Biochemist: The target is a nuclear transport factor 2 family protein from Alphaproteobacteria, and the binder covers a largely greasy surface edged with charge. The binder is a 63-residue minibinder that presents two helices. These are the starting sequences.
Target: MPSPSVLAAFVDLVHAGQFVEAYECFYAPSATVRENLEPPRVGLETLIAHERGVLARFKAVRGRAEAVLAAHDQVAINWVFEFDMGAGIVMTLEEMALQTWSGEKIVAERFYYDPAQMRPRGLEA
Starting binder: SSQLEELAEFIKQVEKVIEKKEKKVKKAKKDGDEDEVKELEKQIEEYKDALGRLFRLYGYLSQ

Backbone model:
């Protein structure tokens, strides 16, 4: 079970937009990440490469934790992400993350969300 | 497929906004309104940058 200070430090990196640093600091080398029912991505290098690809597709990405719950070796986080295209055009994703920790490192993570949210908005009259 | 169709429609709407602003630039130039021309040209560039990202997203999702 991660300590409250470790968990807060992890969330602070995401709030600061330091997503690659969050992977580097808090994910185990063999960590897996799964989205919905897709096959997992395996290994820290794969996770970081994927994250860099996501970040490259947008002008900016912002994330906030709406709720953080921890019990035993599991942490559940309700994230709200904004994927900024520029010109006031934004794509919002609300999702749940379920993480398994081993000591102070994340060893497995699964995201749960409705993919229909992946649509740009903000082009108003 | 519905998601991809919605994205394509959104892209068309962005293109229309750009076209409308380009027409306004022509009018503002004819009227000699240099401040409006500068503001509109800045907005057009911002929309064109966003349009490029939307096209890449469309390509990514259509794989």
């Amino acid at each position: 079970m991660p300590s409250p200070s470790v968990l807060a430090a992890f969330v602070d990196l995401v709030h600061a937009g330091q997503f690659v640093e969050a992977y580097e600091c808090f994910y185990a080398p063999s960590a897996t990440v799964r989205e919905n029912l897709e096959p997992p991505r395996v290994g820290l290098e794969t996770l970081i490469a994927h994250e860099r690809g996501v970040l490259a597709r947008f002008k900016a990405v912002r994330g906030r934790a709406e709720a953080v719950l921890a019990a035993h070796d599991q942490v559940a986080i309700n994230w709200v992400f904004e994927f900024d295209m520029g010109a006031g055009i934004v794509m919002t994703l609300e999702e749940m993350a379920l993480q398994t920790w081993s000591g102070e490192k994340i060893v497995a993570e699964r995201f749960y969300y409705d993919p229909a949210q992946m649509r740009p908005r903000g082009l108003e009259a | 497929s519905s998601q991809l169709e919605e994205l394509a429609e959104f892209i068309k709407q962005v293109e229309k906004v750009i076209e409308k602003k380009e027409k306004k630039v022509k009018k503002a130039k004819k009227d000699g309104d240099e401040d409006e021309v500068k503001e509109l040209e800045k907005q057009i560039e911002e929309y064109k940058d966003a349009l490029g990202r939307l096209f890449r997203l469309y390509g990514y999702l259509s794989q």
What does each helix touch?

Structural biologist: On the binder's helix 1, F10 lies against the target's I89, P120, R121 and L123, V14 and V17 meet L123, and L7 meets P120. E6 forms a salt bridge with R119. On helix 2, Y47, A50, L54 and L57 line a greasy strip around the target's M85, and R53 hydrogen-bonds to M85's backbone. Nothing here has been measured in the laboratory: the structures and the effects on binding are all computed predictions.

Biochemist: Trial 1 is L to F at position 57. In the starting design, L57 sits against the target's M85 and M91. What does the larger, aromatic side chain do?

Structural biologist: The mutation is expected to reduce affinity strongly, so the starting design remains the current lead. The model finds no reliable placement for this variant, so there are no new contacts to read. Phenylalanine's extra size may be hard to fit here, but that is only an inference.

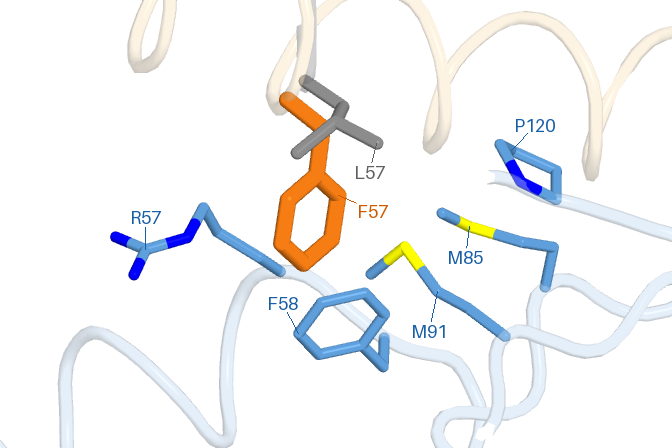
Trial 1, L57F: the old side chain is gray, the new one orange and the target's R57, F58, M85, M91 and P120 blue, with the variant laid onto the earlier design's pose. Throughout, dashed lines are the polar contacts of just the one model drawn; the discussion ignores those that don't recur across predictions.

Biochemist: Trial 2 combines Q to L at position 3, A to W at position 50 and R to Y at position 53. Q3 hydrogen-bonds to the backbone of the target's P115 and M118, A50 touches M85, and R53 covers F58, K59 and M85 while bonding to M85's backbone.

Structural biologist: Together they are predicted to impair binding severely, and the lead stays put. Again the binder has no dependable position on the target. The blame can't be divided among three mutations, though tryptophan is far bulkier than the alanine it replaces.

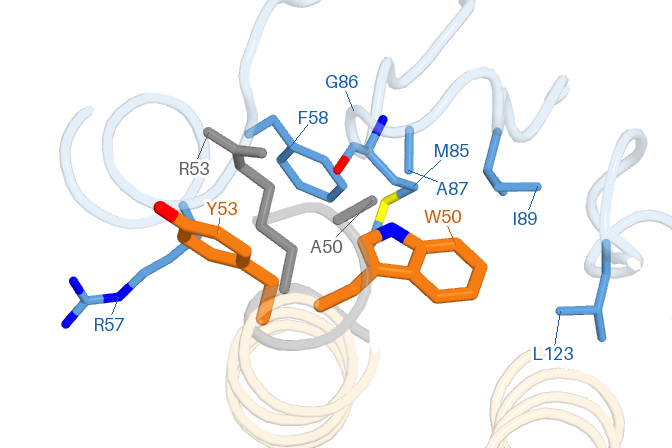
Trial 2, showing A50W and R53Y near the target's R57, F58, M85, G86, A87, I89 and L123.

Biochemist: Trial 3 joins E to M at position 46, R to L at position 53 and L to F at position 57. E46 only grazes the target's A87; R53 and L57 have the contacts already described.

Structural biologist: A large loss of affinity is expected, and the lead is unchanged. No trustworthy pose emerges. Leucine can't make R53's hydrogen bond to the M85 backbone, which may contribute, but the trial doesn't isolate it.

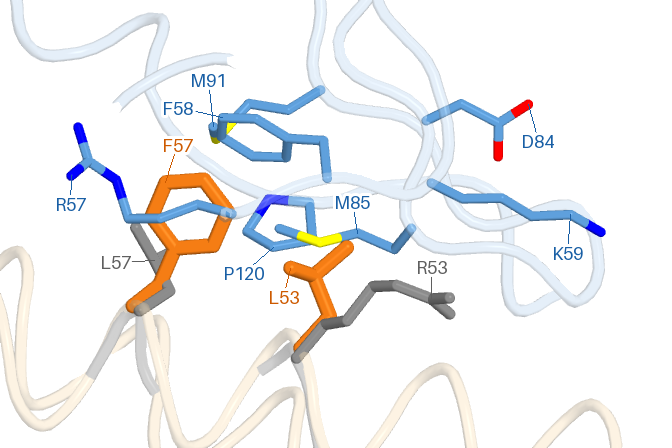
Trial 3, showing R53L and L57F near the target's R57, F58, K59, D84, M85, M91 and P120, with the variant laid onto the earlier design's pose.

Biochemist: Trial 4 is K to R at position 20, on helix 1. K20 has no steady contact with the target. Does swapping one positive charge for another matter?

Structural biologist: It is predicted to improve binding, so K20R is carried forward in the current lead. R20 now brushes the target's A125. So light a touch doesn't really explain the gain.

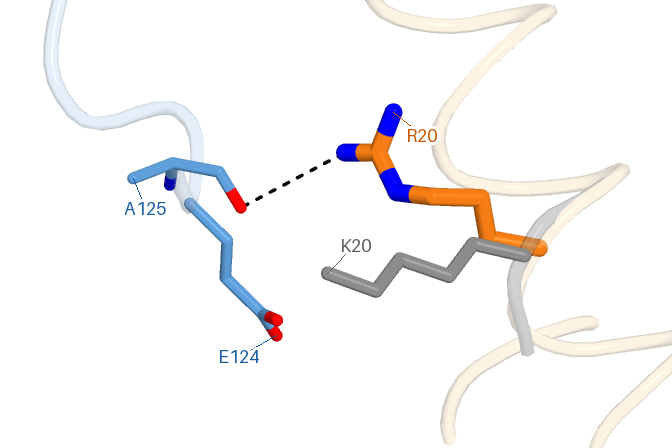
Trial 4, K20R, with the target's E124 and A125.

Biochemist: Trial 5 is L to Q at position 54, in the middle of helix 2. L54 rests against the target's M85 and P120.

Structural biologist: This one is expected to reduce affinity sharply, and the K20R design stays in the lead. The prediction gives no reliable pose. A likely reason is polarity: glutamine is a poor match for a spot between a methionine and a proline.

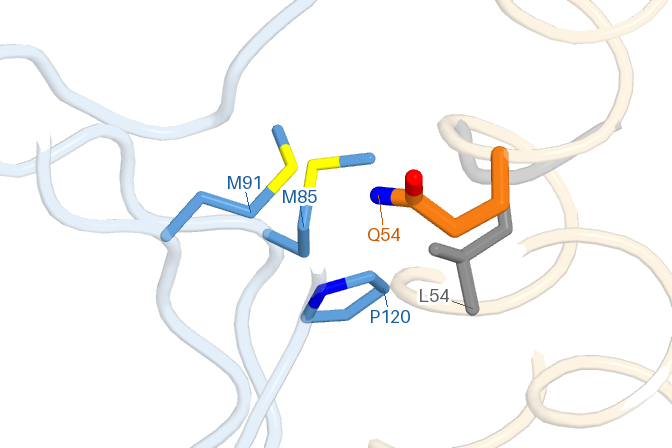
Trial 5, L54Q, near the target's M85, M91 and P120, with the variant laid onto the earlier design's pose.

Biochemist: Trial 6 is Y to Q at position 47. In the current lead, Y47 lies against the target's A87, I89 and L123.

Structural biologist: Binding is predicted to be much weaker, and the lead holds. The binder settles in a different pose, where Q47 meets the target's L69 instead. Losing the aromatic ring probably removes an anchor for the original arrangement.

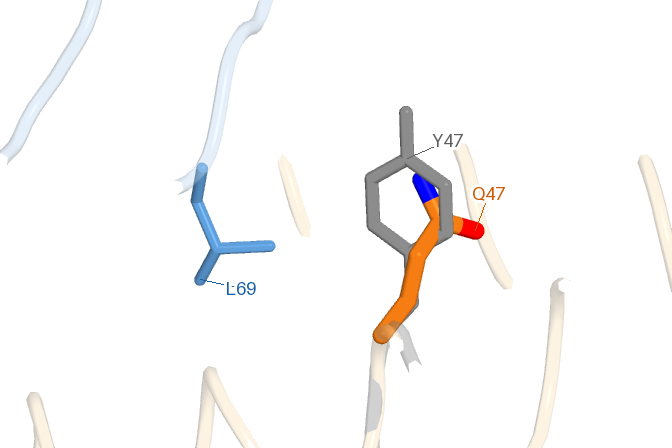
Trial 6, Y47Q, at the target's L69, with the old binder laid onto the new pose.

Biochemist: Trial 7 pairs Q to L at position 3 with Q to E at position 13. Q3 still hydrogen-bonds to the backbone of P115 and M118 on the target, and Q13 just reaches L123.

Structural biologist: The pair is predicted to improve binding, and both mutations join K20R in the current lead. L3 now sits against the target's M118 and R119, while E13 makes the same faint contact as before. Greasy contact with M118 may outweigh the lost hydrogen bonds, but the two mutations aren't separated.

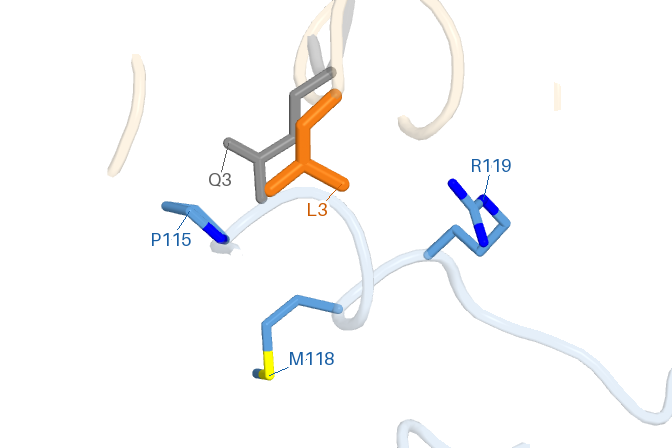
Trial 7, showing Q3L with the target's P115, M118 and R119.

Biochemist: Trial 8 brings L to V at position 7, E to D at position 46 and L to F at position 57. L7 touches the target's P120, E46 grazes A87, and L57 meets M85 and M91.

Structural biologist: The trio is expected to enhance affinity, and all three are kept in the current lead. V7 and D46 hold the same contacts as their predecessors, while F57 reaches F58, M85, M91 and M118. The broader aromatic contact may help. Yet F57 is also in trials 1 and 3, so its value seems to depend on the rest of the design.

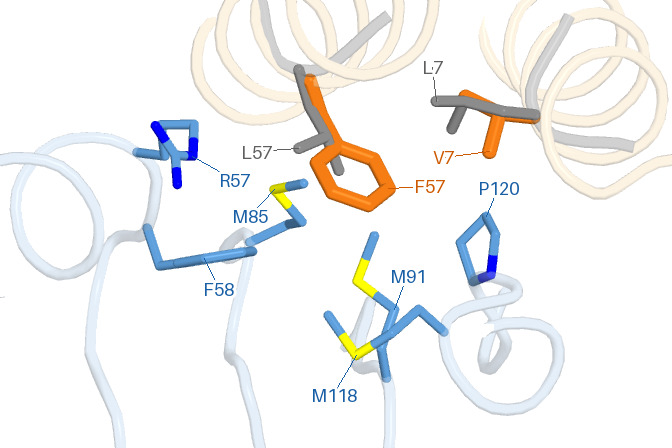
Trial 8, showing L7V and L57F with the target's R57, F58, M85, M91, M118 and P120.

Biochemist: Trial 9 is E to Y at position 13, where E13 skims the target's L123.

Structural biologist: It is predicted to impair binding, though less drastically than many of the others, so the lead stays. Y13 only brushes E124. Meanwhile V14 and V17 lose L123, and K21 loses its salt bridge with E124. The bulky ring may be disturbing its neighbors on helix 1.

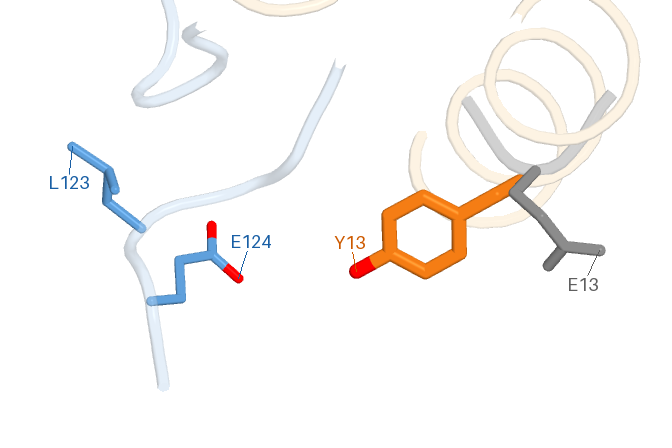
Trial 9, E13Y, with the target's L123 and E124.

Biochemist: Trial 10 combines F to W at position 10 with Y to F at position 47. F10 covers I89, P120, R121 and L123 on the target. Y47 now touches A87, I89, L123 and E124, and hydrogen-bonds to E124.

Structural biologist: Affinity is expected to fall steeply, and the lead is untouched. W10 gains G122 and a hydrogen bond to P120's backbone but gives up L123. F47 keeps only A87; it has no hydroxyl with which to replace the bond to E124. K21, A50 and L54 lose contacts too, so neither mutation can be singled out.

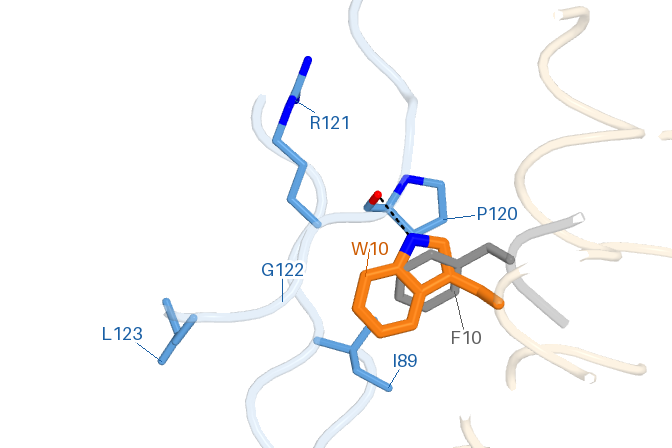
Trial 10, showing F10W with the target's I89, P120, R121, G122 and L123.

Biochemist: Trial 11 is L to E at position 3, where L3 sits against the target's M118 and R119.

Structural biologist: A strong drop in binding is predicted, and L3 stays in the lead. E3 touches A116 instead, and Y58 picks up contacts with M118 that evidently don't compensate. Placing a charge where a greasy side chain met M118 is the probable problem.

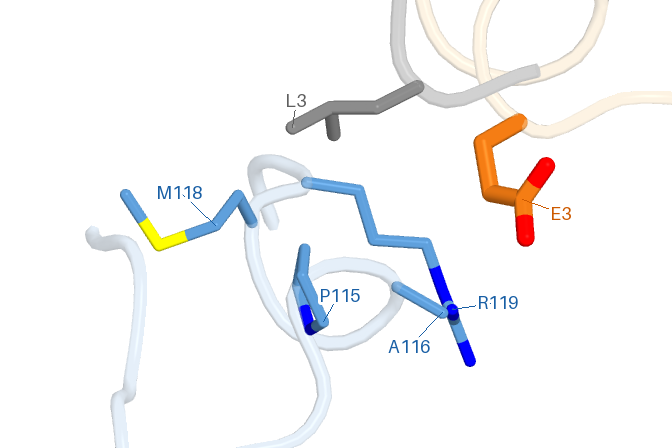
Trial 11, L3E, with the target's P115, A116, M118 and R119.

Biochemist: Trial 12 has E to Q at position 6, R to H at position 20 and Y to I at position 47. E6 pairs with the target's R119, R20 brushes A125, and Y47 holds its greasy contacts and the bond to E124.

Structural biologist: Together they are expected to reduce affinity greatly; the lead survives. Q6 merely grazes R119, H20 touches nothing steadily, and I47 keeps just A87 and L123. K21's salt bridge with E124 goes as well. Lost charge pairing is a plausible cause, shared among the three.

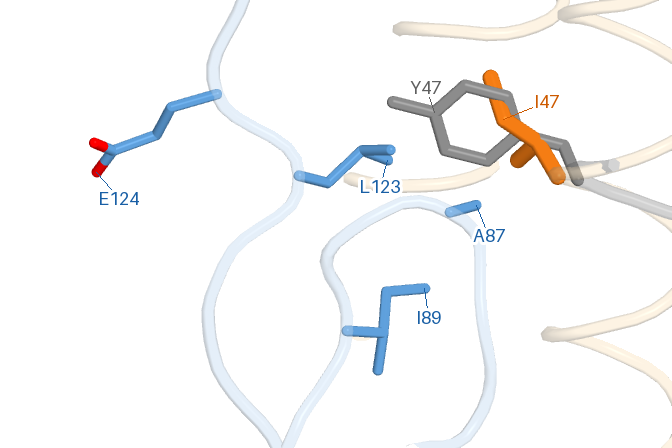
Trial 12, showing Y47I with the target's A87, I89, L123 and E124.

Biochemist: Trial 13 is A to L at position 50. A50 is a small residue against the target's M85.

Structural biologist: Binding is predicted to suffer badly, so alanine remains in the lead. L50 actually touches more, reaching M85, A87 and I89, while Y47 loses I89. The contact list alone doesn't explain so large a penalty; leucine may simply be too big here.

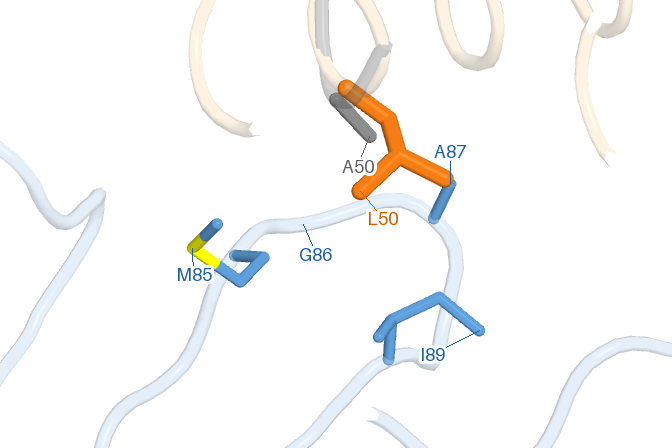
Trial 13, A50L, with the target's M85, G86, A87 and I89.

Biochemist: Trial 14 is V to W at position 14, where V14 meets the target's L123.

Structural biologist: It is expected to weaken affinity markedly, leaving the lead as it is. W14 touches both I89 and L123, but Y47 loses those same two residues and K21 loses E124. The large ring seems to displace useful neighbors, despite new contacts from A50 and Y58.

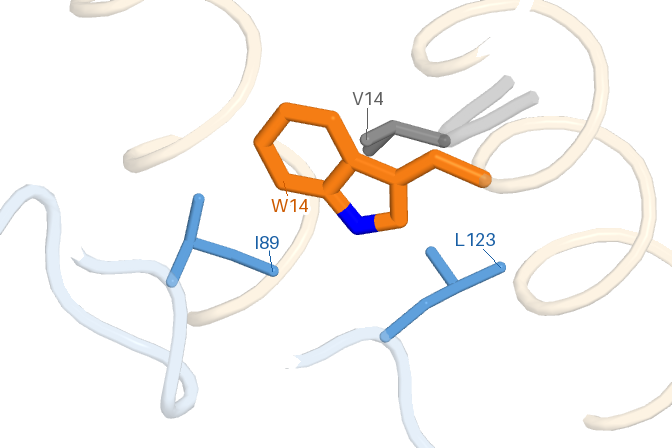
Trial 14, V14W, with the target's I89 and L123.

Biochemist: Trial 15 unites E to K at position 6, F to M at position 10 and Y to F at position 47. E6 has its salt bridge with R119, F10 its four-residue patch, and Y47 its contacts out to E124.

Structural biologist: The combination is predicted to impair binding severely, and the lead stands. K6 hydrogen-bonds to A116's backbone but lies near R119, a like charge. M10 loses R121, and F47 retains A87 and L123 only. Charge repulsion may contribute, though three mutations share the result.

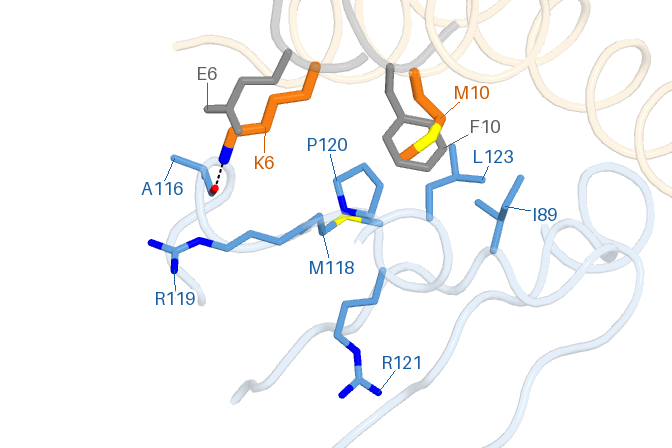
Trial 15, showing E6K and F10M with the target's I89, A116, M118, R119, P120, R121 and L123.

Biochemist: Trial 16 groups Y to F at position 47, A to L at position 50 and R to I at position 53. Y47 bonds to E124, A50 touches M85, and R53 spans F58, K59 and M85 with its bond to the M85 backbone.

Structural biologist: A heavy loss of affinity is expected, and the lead doesn't change. No credible pose is found. Isoleucine can't supply R53's hydrogen bond, and leucine at position 50 is also costly alone in trial 13, but the shares remain unknown.

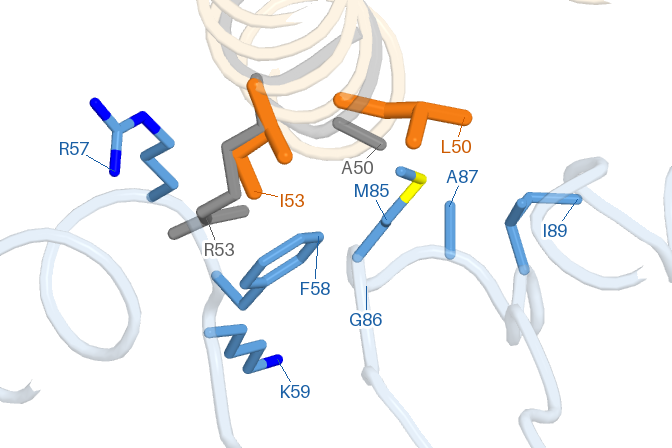
Trial 16, showing A50L and R53I with the target's R57, F58, K59, M85, G86, A87 and I89.

Biochemist: Which design is best overall, then?

Structural biologist: It is the lead from trial 8, carrying Q3L, L7V, Q13E, K20R, E46D and L57F. It is predicted to bind far better than the starting design, through a confidently modelled interface.
Final binder: SSLLEEVAEFIKEVEKVIERKEKKVKKAKKDGDEDEVKELEKQIEDYKDALGRLFRFYGYLSQ

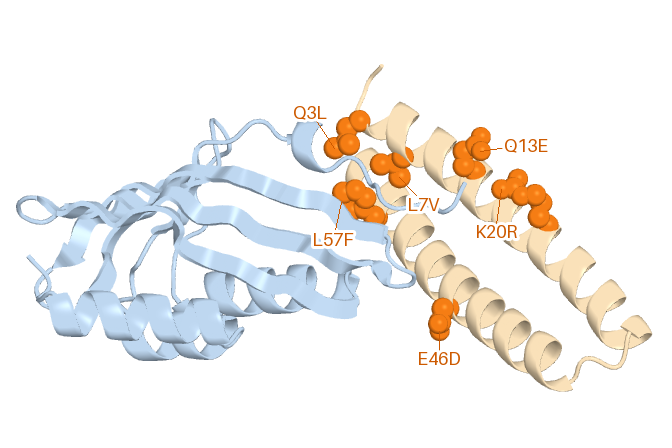
The whole final complex, with the target in pale blue, the binder in pale orange and the side chains that differ from the start as orange spheres.

Biochemist: What does this target want from a binder?

Structural biologist: The predictions favor a greasy core with charges at its edge. On helix 1, F10 covers I89, P120, R121 and L123; W and M there appear only in losing combinations, so the case for F is suggestive. V14 suits L123, and tryptophan is disfavored. Position 3 favors leucine over glutamate beside M118.

Biochemist: And helix 2?

Structural biologist: Y47 offers both an aromatic ring and a bond to E124; glutamine fails there alone, while F and I fail only in company. Position 50 favors small alanine, and position 54 favors greasy leucine over glutamine. R53 looks valuable for its bond to M85's backbone, though its replacements were never tested alone. F57 is favored only within the later design.

Biochemist: Which charges matter, and what should be avoided?

Structural biologist: E6 facing the target's R119 and K21 facing E124 are the pairs to keep, though position 6 was changed only alongside others and K21 never was. The predictions advise against bulk at positions 13, 14 and 50, and against polar replacements at 47 and 54. They also caution that extra contacts don't guarantee a better binder: L50 and W14 each touch more of the target, yet both are predicted to bind much less well.